User: The target is the Sporulation initiation factor Spo0A C-terminal domain-containing protein from Bacillota.

Target sequence: MQKTISDYLLSLGFIPNKCGYRYVFDLIYLATSGKEILPLKYVGYAEIAKKYKKTVDTVEKDVQNAISAAWLKGDVDALYNEFGETIDMKKGKPGNKQFIMTAAASILSKNKN

Starting minibinder: MSIKERIKELEERLSYLENEFFKTDKESFAAGGKSPALEARTRSLLRESKRVRRELQEAKAQQ

Predicted starting complex, target first:
């Protein structure tokens, strides 16, 4: 599972040496493990903030920055193929919740270790 | 305009657009996604940044 998540994120253009990558990774891992992470502000981000001794606001901002950076610098075709059906094209990129939950669902459907 | 001057111009424009994208995206996020103007500007900055990055890659390939 951990390698599956890391390969997924790297293929979309995430930068692994940033804190936001780690938080996104851990949120996807929790979701794929059947843990409830919604609503993110009170559950998922709180769990991550506790683990890394950060504030919920810091975790939320770092997650948002990591997703935005991947969209800015990532492979347009890979991102569109993965999210094009579920993303509001008016917005051009997913929100934090939409990305994490879509990624978790996609990984679960593909993960047949 | 020389290819070197064009590359420098594209690099400067890309830097500007990327900084504006992150600034506007953070403002849109702080607004809870309820500002259509900020969402439209974020989308436009994303689109233009990708276009300029492609032009930069093409210009560098011509060196």
């Amino acid at each position: 599972m951990q390698k599956t998540i890391s390969d997924y994120l790297l293929s979309l253009g995430f930068i692994p040496n940033k804190c936001g990558y780690r938080y996104v990774f851990d949120l996807i891992y929790l979701a794929t493990s059947g843990k409830e992470i919604l609503p993110l502000k009170y559950v998922g981000y709180a769990e991550i903030a506790k683990k890394y001794k950060k504030t919920v606001d810091t975790v939320e901002k770092d997650v948002q920055n990591a997703i935005s950076a991947a969209w800015l610098k990532g492979d347009v075709d890979a991102l569109y193929n993965e999210f094009g059906e579920t993303i509001d094209m008016k917005k051009g990129k997913p929100g934090n919740k939409q990305f994490i939950m879509t990624a978790a669902a996609s990984i679960l459907s593909k993960n047949k270790n | 305009m020389s290819i070197k001057e064009r590359i420098k111009e594209l690099e400067e424009r890309l830097s500007y657009l990327e900084n504006e994208f992150f600034k506007t995206d953070k403002e849109s996020f702080a607004a809870g996604g309820k500002s259509p103007a900020l969402e439209a500007r974020t989308r436009s900055l994303l689109r233009e940044s990708k276009r300029v990055r492609r032009e930069l890659q093409e210009a560098k390939a011509q060196q």

All structures and outcomes here are computed predictions, untested by experiment.

What do the binder mutations F21L and F22D do in the first round?

Model: Both phenylalanines sit in helix 1, with unknown contacts because the starting design cannot be placed reliably on the target. The pair is predicted to be harmful. The variant has no dependable placement either, so contacts cannot explain the result.

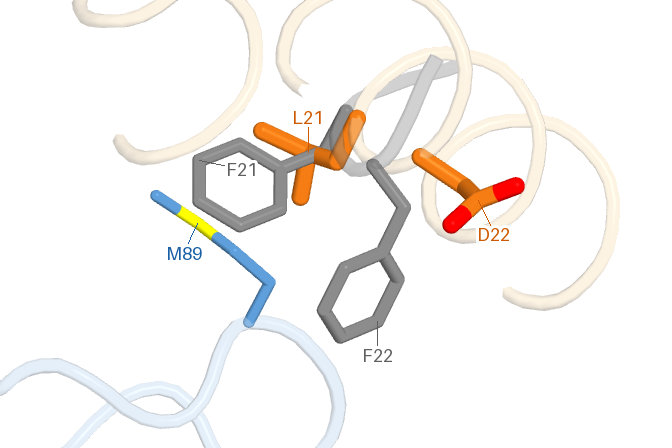
F21L and F22D near target M89, with the old binder overlaid on the new pose, old side chains in gray, new ones in orange and target residues in blue. In every panel, a dashed line is a polar contact in that particular model; only those that persist from model to model count as bonds in the text.

User: What about R43K, in helix 2?

Model: R43 has no assignable partners, and the mutation is predicted to be harmless, with no real gain. Lysine keeps the positive charge, and the pose stays uncertain. The starting design remains the parent.

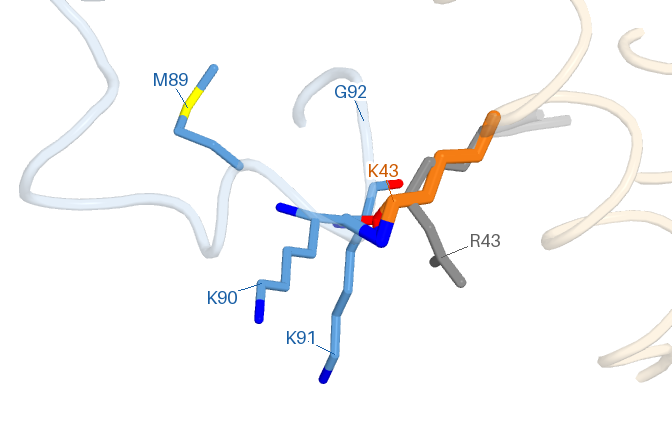
R43K with target M89, K90, K91 and G92.

User: And R43E with R53Y?

Model: Neither helix 2 arginine has known contacts. The predicted effect is negative, so both mutations are dropped. They remove positive charge, but without a trustworthy pose the cause is unclear.

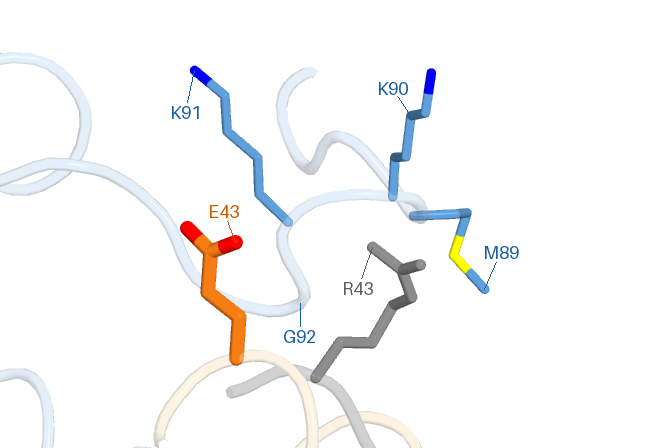
R43E with target residues M89 to G92.

User: What happens with F22W and K50Y, one in each helix?

Model: The partners of F22 and K50 are likewise unknown. Predicted affinity is much higher, and this becomes the parent. A defined pose appears: W22 rests on the target's helical S68, A69 and L72, while Y50 hydrogen bonds to the target's W71 backbone and lies against V76 and Y80. The large rings plausibly anchor both helices on largely nonpolar surface, though this round cannot divide the credit.

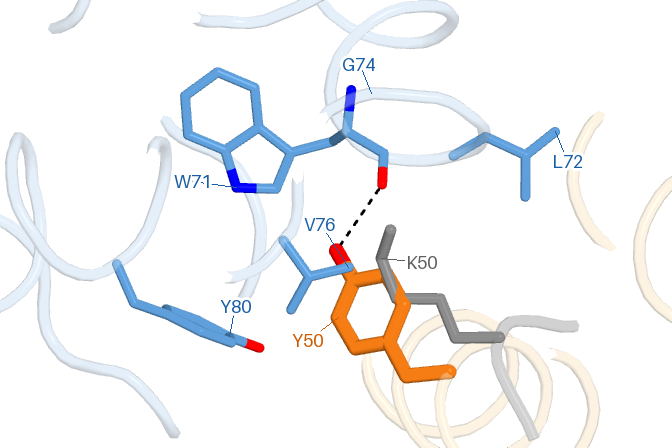
K50Y with target W71, L72, G74, V76 and Y80.

User: How do E18D and F29P fare in helix 1?

Model: E18 touches target L72 and forms a salt bridge with K73, while F29 lies across target E60, K61 and Q64. The pair is predicted to be very harmful, and the defined pose is lost. Proline probably distorts the helix, and the shorter aspartate may not reach K73.

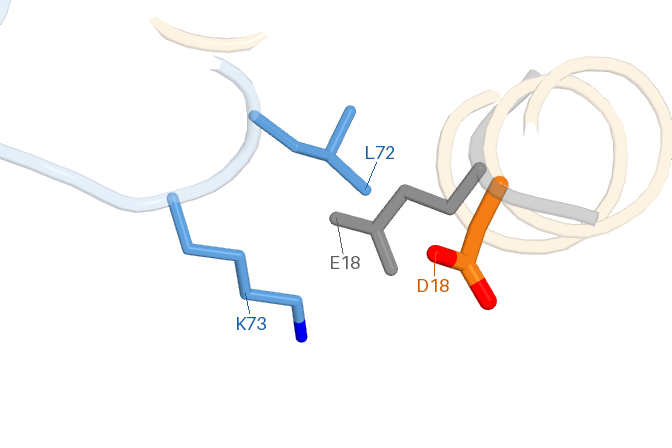
E18D overlaid on the parent's pose, with target L72 and K73.

User: What about K26N with R43A?

Model: K26, in helix 1, has no consistent partner. R43 lies along the target loop at K90, K91 and G92, hydrogen bonding to the K90 backbone. The predicted effect is strongly positive, and both mutations are carried forward. N26 hydrogen bonds to target K61, A43 and binder E39 touch target K91, and W22 now also reaches target N65. Removing positive charges near a lysine-rich surface may ease repulsion, although neither mutation is tested alone.

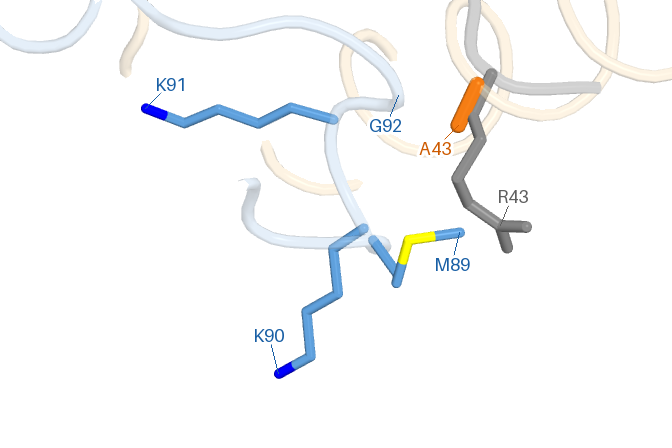
R43A beside target M89, K90, K91 and G92.

User: What does D25P do?

Model: D25, in helix 1, hydrogen bonds to target Q64 and S68 and forms a salt bridge with K93. Its backbone also bonds to Q64. Predicted affinity is much lower with proline, and no reliable pose remains. Proline likely both removes this polar network and strains the helix.

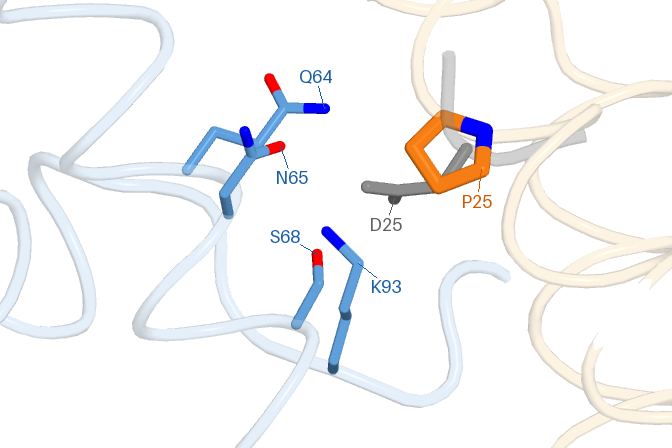
D25P overlaid on the parent's pose, with target Q64, N65, S68 and K93.

User: And D25W with A43E?

Model: D25 links target Q64, S68 and K93, and A43 touches target K91. This pair is predicted to be very harmful, leaving the placement uncertain. A bulky, uncharged tryptophan probably fits the aspartate's polar site poorly, but A43E may contribute too.

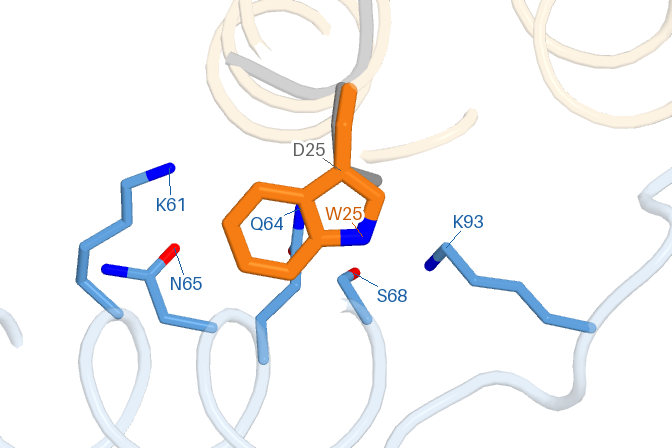
D25W overlaid on the parent's pose, with target K61, Q64, N65, S68 and K93.

User: How about F29Y and S49W?

Model: F29 covers target E60, K61 and Q64, while S49, in helix 2, only grazes target L72. The predicted effect is negative. Y29 keeps the ring's contacts and hydrogen bonds to the target's D57 backbone, and W49 leans on L72 and bonds to its backbone. However, binder W22 loses target N65, and binder R53 loses target K73. The added bulk may shift the binder, costing more than the new bonds supply.

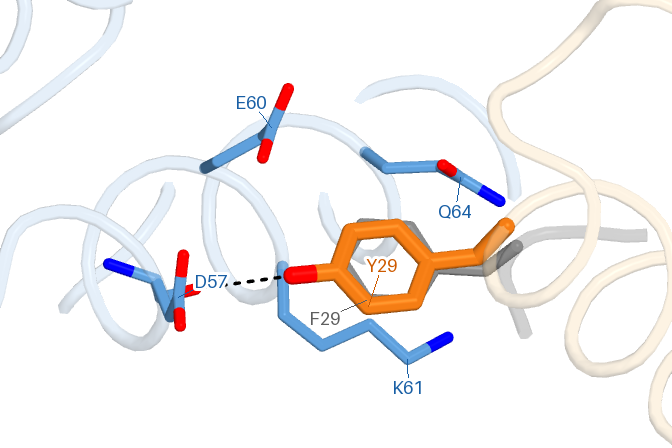
F29Y with target D57, E60, K61 and Q64.

User: What comes of D25Y with Y50K?

Model: D25 holds target Q64, S68 and K93, and Y50 meets the target's W71 backbone and V76. Predicted affinity is far lower, and the binder has no settled position. Altering an anchor on each helix at once is a likely cause.

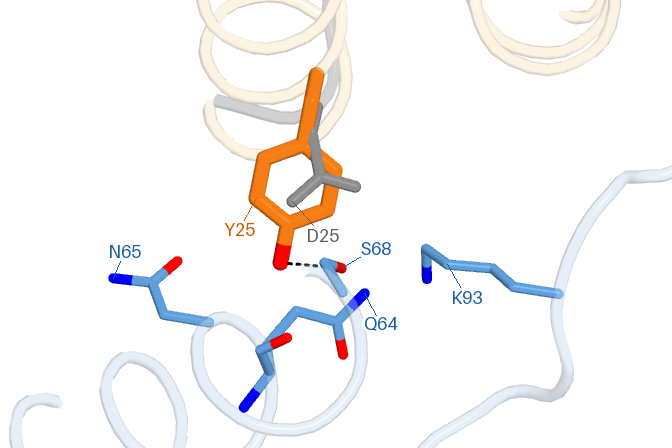
D25Y with target Q64, N65, S68 and K93.

User: And the round with W22Y and D25Q?

Model: W22 spans target N65, S68, A69 and L72, next to the polar network of D25. The predicted effect is strongly negative. Y22 touches S68 and L72 and bonds to the A69 backbone. Q25 touches target Q64 and bonds to N65 and S68, but has no salt bridge to K93. Binder Y50 gains contact with target W71, while binder E18, N26 and F29 lose target L72, K61 and Q64, respectively. The lost charge, the smaller ring or both may be responsible.

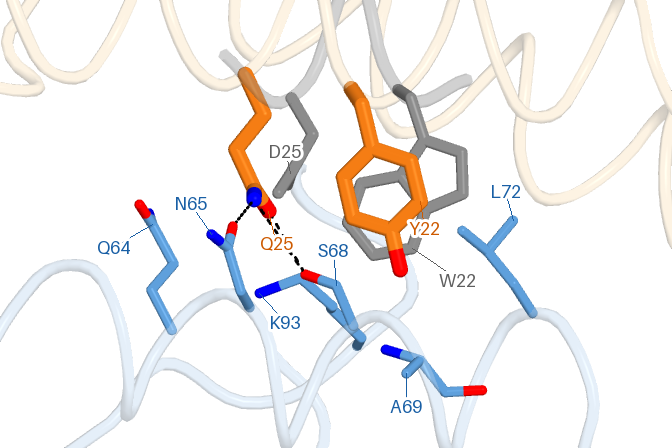
W22Y and D25Q with target Q64, N65, S68, A69, L72 and K93.

User: What about G33N, in the binder's loop?

Model: G33 makes no lasting contact with the target. The mutation is predicted to be helpful and joins the parent. N33 hydrogen bonds to target Q64, while the backbone of binder D25 gives up its bond to that residue. The new amide probably helps by extending the polar interface into the loop.

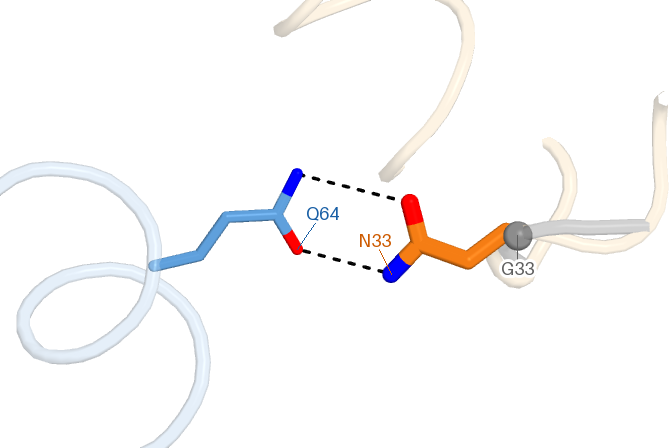
G33N with target Q64.

User: How do W22F and F29K compare with that parent?

Model: W22 sits on target N65, S68, A69 and L72, and F29 on target E60, K61 and Q64. Predicted affinity is much lower. F22 keeps all but N65, K29 retains the old ring's neighbors, and binder N26 loses its bond to K61. Phenylalanine may cover too little surface, and lysine may repel K61.

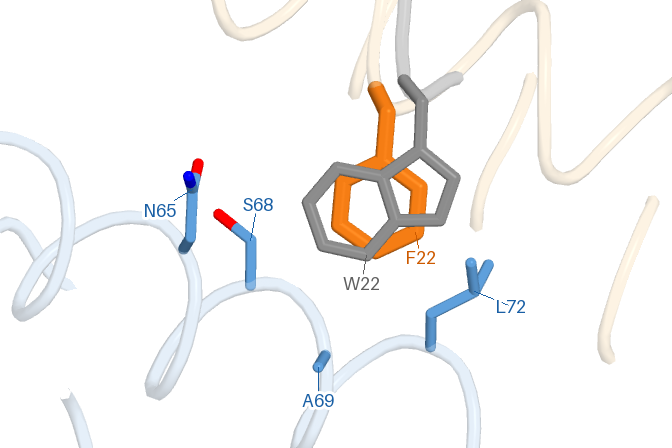
W22F with target N65, S68, A69 and L72.

User: What about D25Y with A43I?

Model: D25 bonds to target Q64 and S68 and pairs with K93, while A43 rests against target K91. The combination is predicted to be very harmful, with no dependable pose. Every replacement of D25 so far accompanies a large drop, which points to the lost aspartate, though isoleucine could also crowd the target loop.

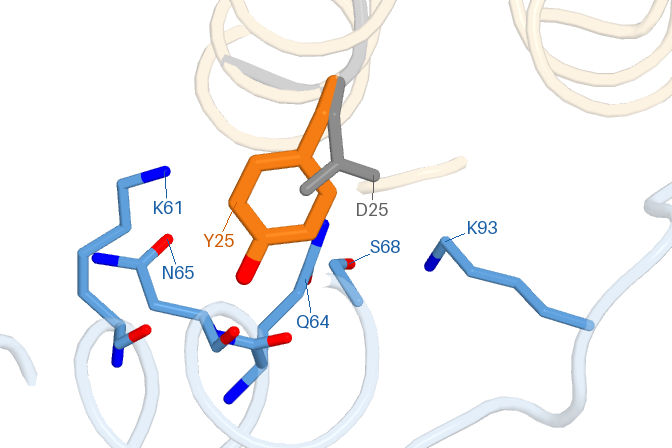
D25Y overlaid on the parent's pose, with target K61, Q64, N65, S68 and K93.

User: And Y50K with R53Q?

Model: Y50 bonds to the target's W71 backbone and touches V76 and Y80. R53 bonds to the target backbone at L72 and G74 and lies against K73. The predicted effect is negative. K50 bonds to the backbone at W71, L72 and G74 and keeps V76 but loses Y80, while Q53 retains only the L72 bond. The lysine's bonds apparently cannot replace the aromatic ring and the arginine's reach together.

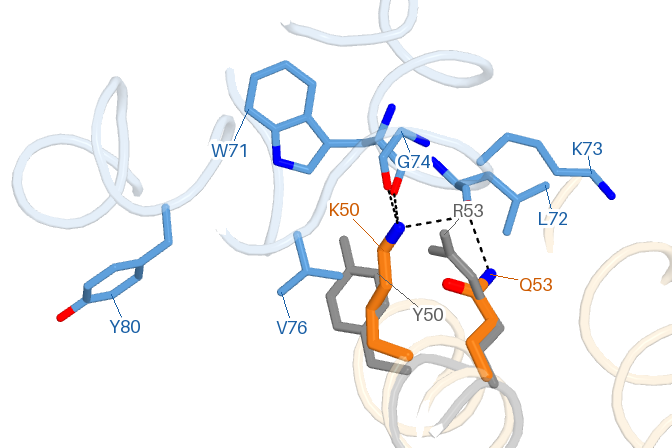
Y50K and R53Q with target W71, L72, K73, G74, V76 and Y80.

User: What does R47E do in helix 2?

Model: R47 only brushes target M89. Reversing its charge is predicted to be harmless but brings no gain, so the parent stays. E47 has no regular partner, suggesting that this position is peripheral.

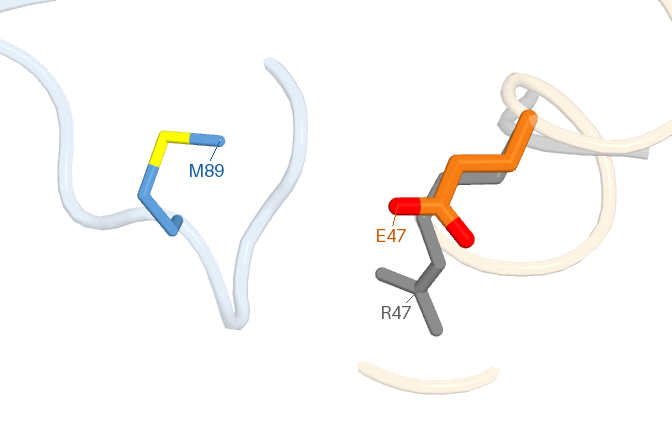
R47E with target M89.

User: And Y50F?

Model: Y50 lies against target V76 and Y80 and hydrogen bonds to the W71 backbone. Predicted affinity is lower. F50 touches W71, V76 and Y80 but cannot make that bond. Since only the hydroxyl is removed, its hydrogen bond probably matters.

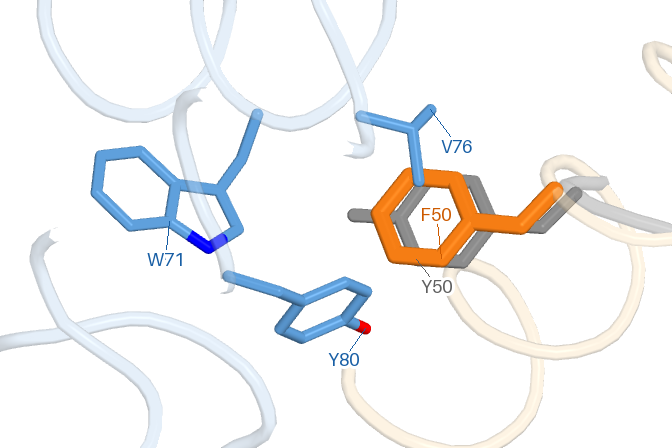
Y50F with target W71, V76 and Y80.

User: Which design comes out best, and what does this target want from a binder?

Model: The best carries F22W, K26N, G33N, R43A and K50Y, and its predicted affinity is far higher than the starting design's.

Its sequence: MSIKERIKELEERLSYLENEFWKTDNESFAAGNKSPALEARTASLLRESYRVRRELQEAKAQQ

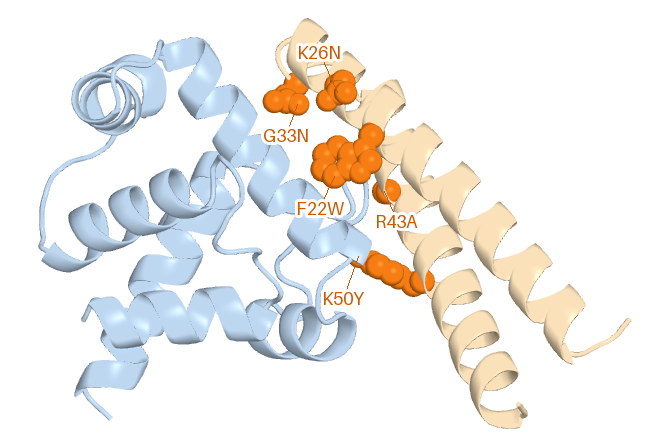
The whole final complex, with the target in pale blue, the binder in pale orange and side chains that differ from the start as orange spheres.

The predictions favor large nonpolar side chains around target L72, supplied by binder W22, F21 and L46. Nearby, they favor tyrosine at binder position 50, with its ring against target V76 and Y80 and its hydroxyl bonded to the W71 backbone. Binder E18 and R53 border this patch at target K73.

On the polar side, they favor aspartate at binder position 25 for target Q64, S68 and K93, asparagines at 26 and 33 for target K61 and Q64, and phenylalanine at 29. The target's K90 and K91 loop meets binder E39, the A40 backbone and a small A43, although the benefit of A43 is seen only together with N26.

They disfavor replacing D25, putting proline in helix 1 and removing the Y50 hydroxyl. Paired mutations also suggest avoiding smaller rings at 22, lysine at 29, and added bulk at 29 and 49, even where new hydrogen bonds form.